The target was FAD assembly factor SdhE, from Hyphomicrobiales.

Target sequence: MTLHDPHETRRKRLLWRATRRGIKEMDLIVGGFAAANLAGMDSDTLDAFERLLDIPDTDLLAYATNQATIPLHLKSALLEAVLVFRPDVTR

Starting minibinder: SEDERRLRDFEAVARALFRSLRRRREAGESPASIERLRRQILRILRRAARSLFPSPAMQRRAFELALEIERRQ

Every structure and binding outcome here was predicted by computer, and none was measured.

## Mutant 1: S51A

Let's begin on the binder's second helix, with the replacement S51A. The serine had hydrogen-bonded to the target's K75 and E80 and rested against E80. Per the model, S51A probably enhanced recognition of the target, and by a large margin.

Alanine stayed against E80 and bonded to K75 through its backbone. Over on the first helix, the binder's S20 gained hydrogen bonds to the backbone of target N37 and G40. The hydroxyl at position 51 was apparently dispensable, and removing it may have let both helices settle more comfortably. This mutant became the template, the running best on which the next replacements were made.

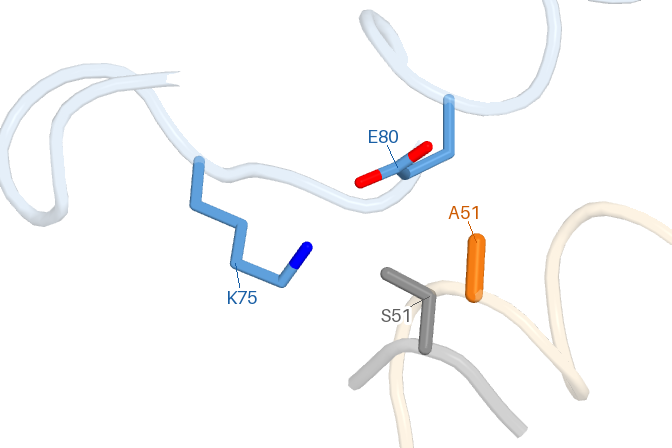
S51A beside target K75 and E80, with the old side chain in gray, the new one in orange and the target's residues in blue. Here and below, any dashes link polar atoms that lie close in one sampled model; a bond that most other predictions lack is treated as absent in the text.

## Mutant 2: R23L

On the first helix, R23 had leaned on the target's A39. So here's the deal with R23L: it was predicted to bind the target better.

Leucine kept that contact, although the binder's R19 lost its hydrogen bond to the backbone of target G40. An alanine offers only a methyl group to pack against, so a compact, greasy neighbor plausibly suited it better than a long, charged one. R23L joined S51A in the template.

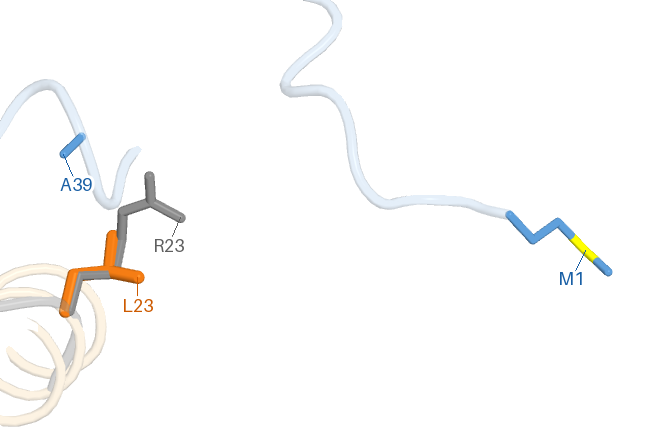
R23L with target M1 and A39.

## Mutant 3: R24Y

Next door, the binder's R24 had only grazed target A35 and A36. Under R24Y, the predicted affinity moved downward.

Yet tyrosine hydrogen-bonded to the backbone of both alanines and lay against A36, so the contacts did not explain the decline. Perhaps a flexible, water-loving arginine was simply easier to accommodate at this edge. The template kept R24.

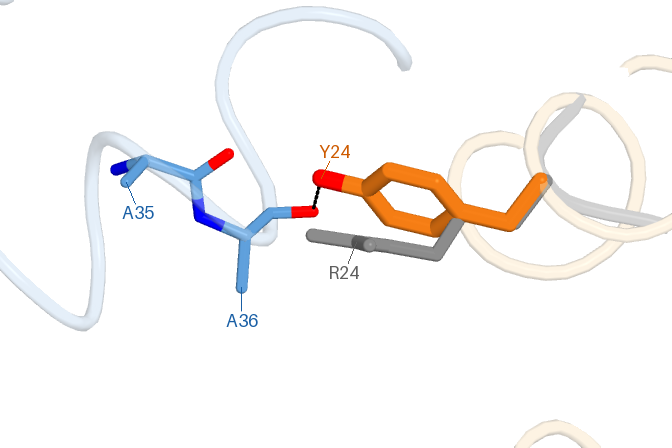
R24Y near target A35 and A36.

## Mutant 4: A16F

Now to the middle of the first helix, where A16 had sat against the target's M41. Per the model, A16F probably impaired recognition severely.

The ring reached target F33, N37, G40, M41, T45 and L78, which sounds attractive. But look at its neighbors on the binder: L17 came off target N37, and S20 traded its bonds to the backbone of N37 and G40 for one to the N37 side chain. The ring likely acted as a wedge, making its own contacts at the expense of the helix's fit. Alanine stayed.

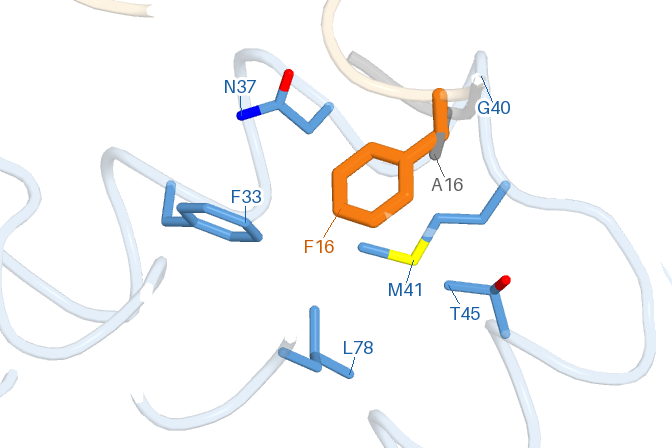
A16F among target F33, N37, G40, M41, T45 and L78.

## Mutant 5: A48L

The second helix had a small residue of its own, A48, which touched target E80. The A48L mutant was predicted to bind far worse.

The model could not place this binder with confidence, so there were no reliable new contacts to read. My inference is that the helix ran too close to the target here to admit a leucine. The template was unchanged.

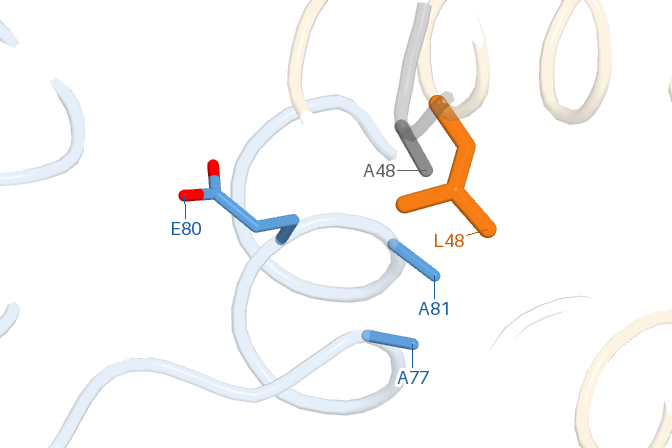
A48L with target A77, E80 and A81.

## Mutant 6: A16L and A48L

This mutant put leucine at both positions, replacing the binder's A16, against target M41, and A48, against target E80. Under the pair, computed affinity fell steeply.

L16 met target G40 and M41, and L48 met A77, E80 and A81. The binder's S20 gained a hydrogen bond to target N37, but F10, V13 and L17 lost their hold on target A77, L78 and N37, respectively. Binder R47 also came near the similarly charged target R86. The extra bulk may have propped the surfaces apart. Since A48L had fared very badly alone, we could not tell what A16L contributed. Neither was kept.

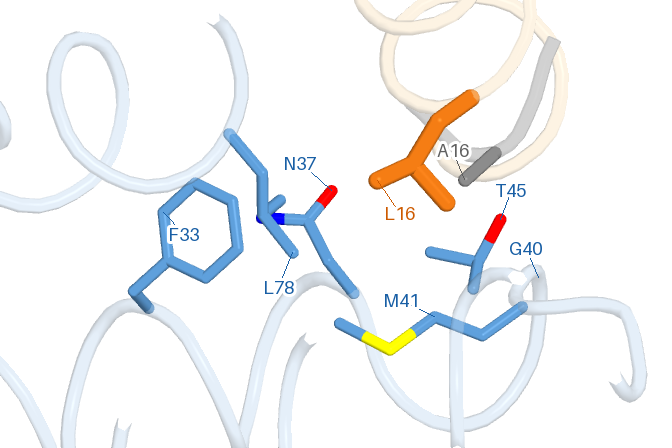
A16L surrounded by target F33, N37, G40, M41, T45 and L78.

## Mutant 7: A51H

Back at binder position 51, alanine had touched target E80 and made a backbone hydrogen bond to K75. Per the model, A51H probably left recognition intact.

Histidine preserved both interactions, while the binder's F10 slipped off target A77. A backbone bond needs no particular side chain, and this position seemed to have room for a ring. With no clear gain, the template retained alanine.

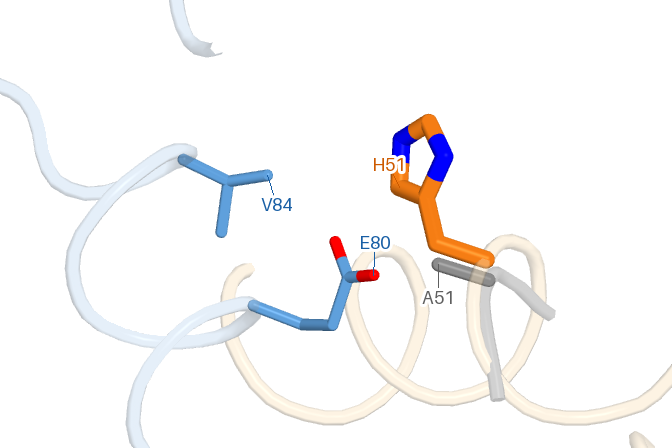
A51H beside target E80 and V84.

## Mutant 8: R24I

Here the binder's R24, with its faint touch on target A35 and A36, became isoleucine. The story with R24I was a prediction of much weaker binding.

No trustworthy arrangement of the complex emerged, and such slight original contacts could hardly explain that. Both tyrosine and isoleucine removed a charge and added a stiffer, more hydrophobic group, so arginine may have mattered for the binder's own structure or overall electrostatics. It remained in place.

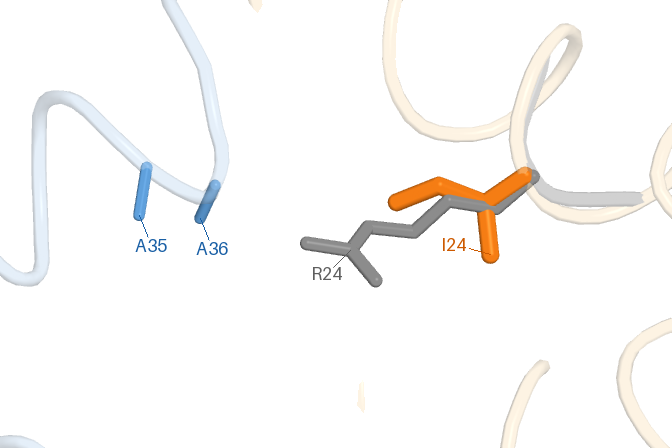
R24I, laid onto the template's pose, near target A35 and A36.

## Mutant 9: Q40W

On the second helix, Q40 had lain against target F85 and hydrogen-bonded to the backbone of R86. Under Q40W, modelled affinity dropped sharply.

The binder's position on the target became uncertain. Glutamine's slim amide suits an exposed loop backbone, and tryptophan probably could not reproduce that bond while fitting its large ring. The template kept Q40.

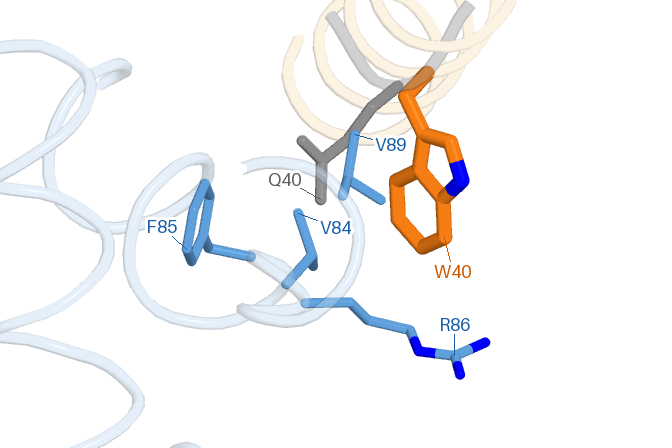
Q40W with target V84, F85, R86 and V89.

## Mutant 10: L17F and S20Q

These replacements lay a turn apart on the first helix. L17 had contacted target F33 and N37, while S20 had nestled against N37 and bonded to the backbone of N37 and G40. Per the model, the pair probably did great harm to recognition.

There was no dependable docked structure. Both side chains grew where the helix approached the target closely, so crowding was a reasonable guess, though either one could have been responsible. Both were discarded.

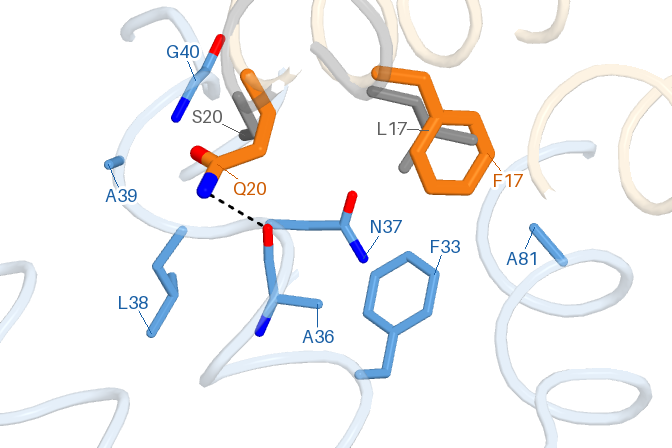
L17F and S20Q with target F33, A36, N37, L38, A39, G40 and A81.

## Mutant 11: F10L and A48Y

This time one binder residue shrank and another grew. F10 had rested on target A77, and A48 on target E80. So here's the deal with this variant: it was expected to bind far worse.

Again the model found no convincing placement. Tyrosine at 48 fitted the suspicion that space was tight there, but F10L was never tested alone, so the blame could not be divided. The template stood.

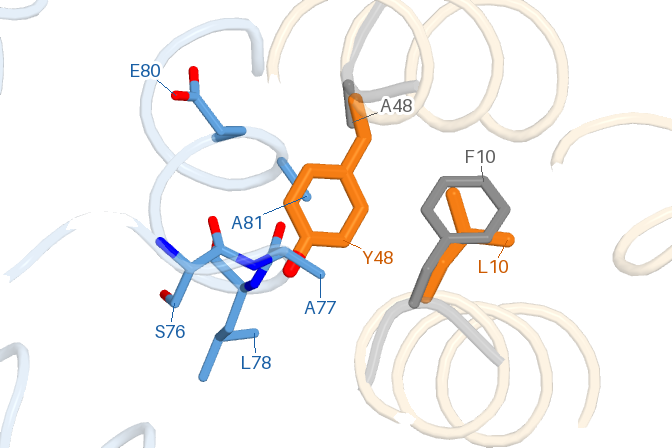
F10L and A48Y, laid onto the template's pose, with target S76, A77, L78, E80 and A81.

## Mutant 12: R19N

The binder's R19 had touched target G40 and bonded to the backbone of A39, while sitting near another positive charge, target R11. Under R19N, predicted affinity hardly moved.

Asparagine stayed against G40, bonded to its backbone instead, and removed the meeting of like charges. One polar contact seemed to substitute for another, and any relief of repulsion brought no evident benefit. R19 stayed in the template.

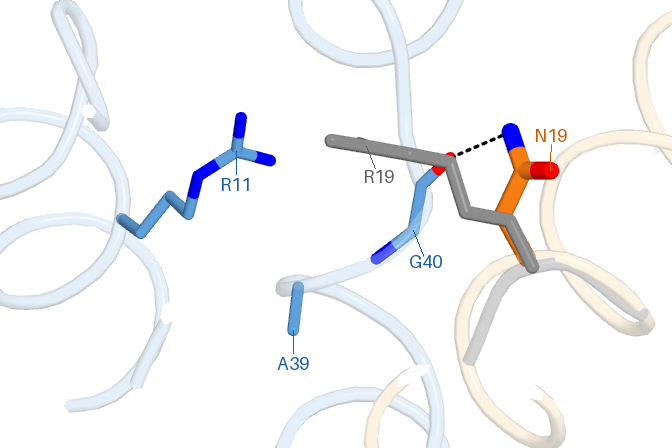
R19N near target R11, A39 and G40.

## Mutant 13: L17Y and A51R

Here each helix received a replacement. L17 had touched target F33 and N37, and A51 had touched E80, with its backbone bonded to K75. Per the model, the combination probably weakened recognition drastically.

You might have imagined arginine pairing with target E80, but the prediction was too uncertain to show any contacts. Both mutants with a ring at binder position 17 had now fared badly, which hinted at limited room, although each carried a second replacement. Neither change went forward.

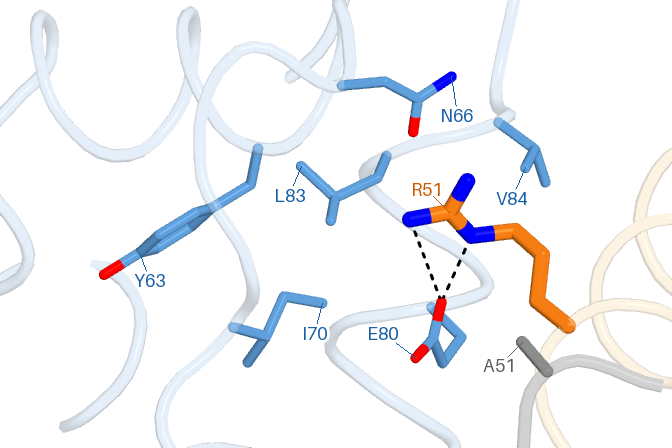
A51R with target Y63, N66, I70, E80, L83 and V84.

## Mutant 14: V13W

The binder's V13 had been tucked against target A77 and L78. As for V13W, it was predicted to bind much more weakly.

The model could not settle on a bound arrangement. Valine suited this hydrophobic spot, and tryptophan, though also hydrophobic, was probably too large for it. Valine was retained.

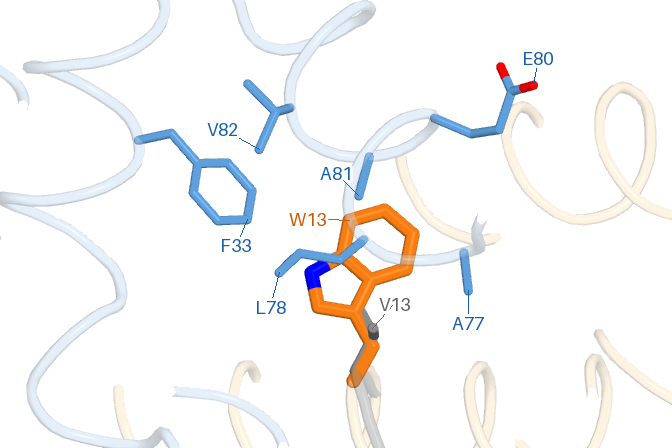
V13W, laid onto the template's pose, among target F33, A77, L78, E80, A81 and V82.

## Mutant 15: L17M and L52Y

Two binder leucines changed together: L17, against target F33 and N37, and L52, against target S76, A77 and E80. Under L17M and L52Y, computed affinity moved upward.

Methionine held N37 but no longer touched F33. Tyrosine kept the leucine's partners and extended to K75. Elsewhere on the binder, D9 gained a hydrogen bond to the backbone of target A77 and A48 reached target A81, while A51 lost its bond to K75. A broad ring with a polar tip may have suited this partly polar surface, and flexible methionine may have eased the fit, but neither was tested separately. Both entered the template.

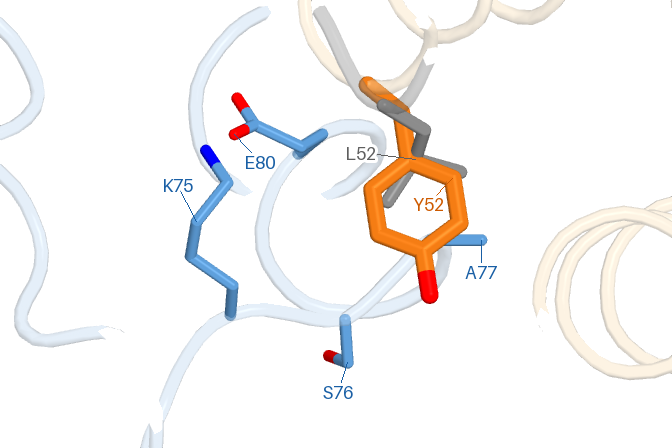
L52Y against target K75, S76, A77 and E80.

## Mutant 16: D9S and A12V

On the first helix, D9 had rested on target A77 and bonded to its backbone, while A12 had just brushed target T45. Per the model, D9S with A12V probably impaired recognition greatly.

Valine now pressed on T45, but serine scarcely reached A77, and the hydrogen bond was gone. Losing that anchor may have hurt, as may putting a branched valine into the helix, and the pair could not be disentangled. Neither was adopted.

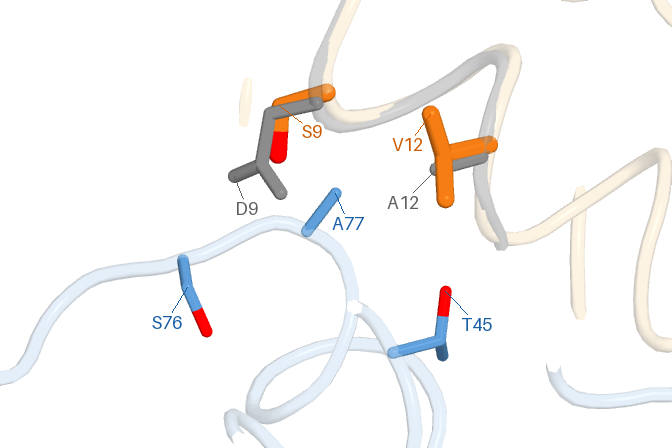
D9S and A12V with target T45, S76 and A77.

## What the predictions favored

The best design overall was mutant 15, carrying L17M, R23L, S51A and L52Y. It had a confidently modelled interface and was predicted to bind far better than the starting design.

Final sequence: SEDERRLRDFEAVARAMFRSLRLRREAGESPASIERLRRQILRILRRAARAYFPSPAMQRRAFELALEIERRQ

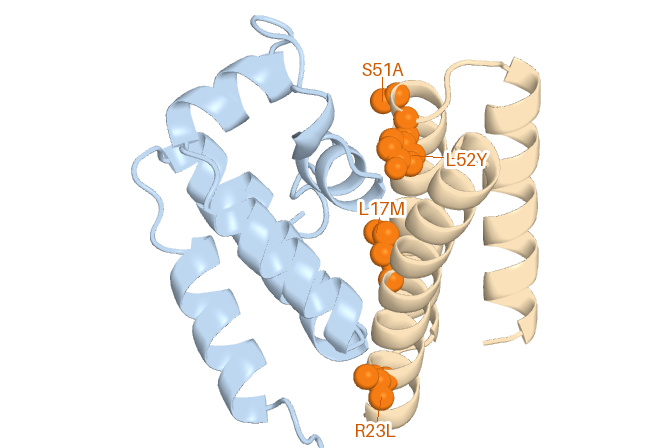
The final complex, with the target in pale blue, the binder in pale orange and the side chains that differ from the start as orange spheres.

So what did this target want? On the binder's first helix, the predictions favored D9 bonding to the backbone of target A77, F10 against that same residue, and a compact hydrophobic V13 on A77 and L78. Further along, they favored a small A16 against target M41, a ring-free M17 against N37, a short polar S20 bonding to the backbone of N37 and G40, and a nonpolar L23 on A39. Position 19 accepted arginine or asparagine, while position 24 did best as arginine.

On the second helix, the favored design used Q40 to bond to the backbone of target R86, I44 to cover A81, V84 and F85, and R47 to lie on V84, although the latter two binder positions were never varied. It kept a small A48 against target E80 and A81, preferred alanine or histidine to serine at 51, and spread Y52, introduced together with M17, across K75, S76, A77 and E80.

The thing to avoid was bulk at binder positions 13, 16, 40 and 48, and possibly at 17 and 20. Extra contacts from one large side chain were no guarantee of improvement, and the predictions favored replacements that let both helices stay close to the target.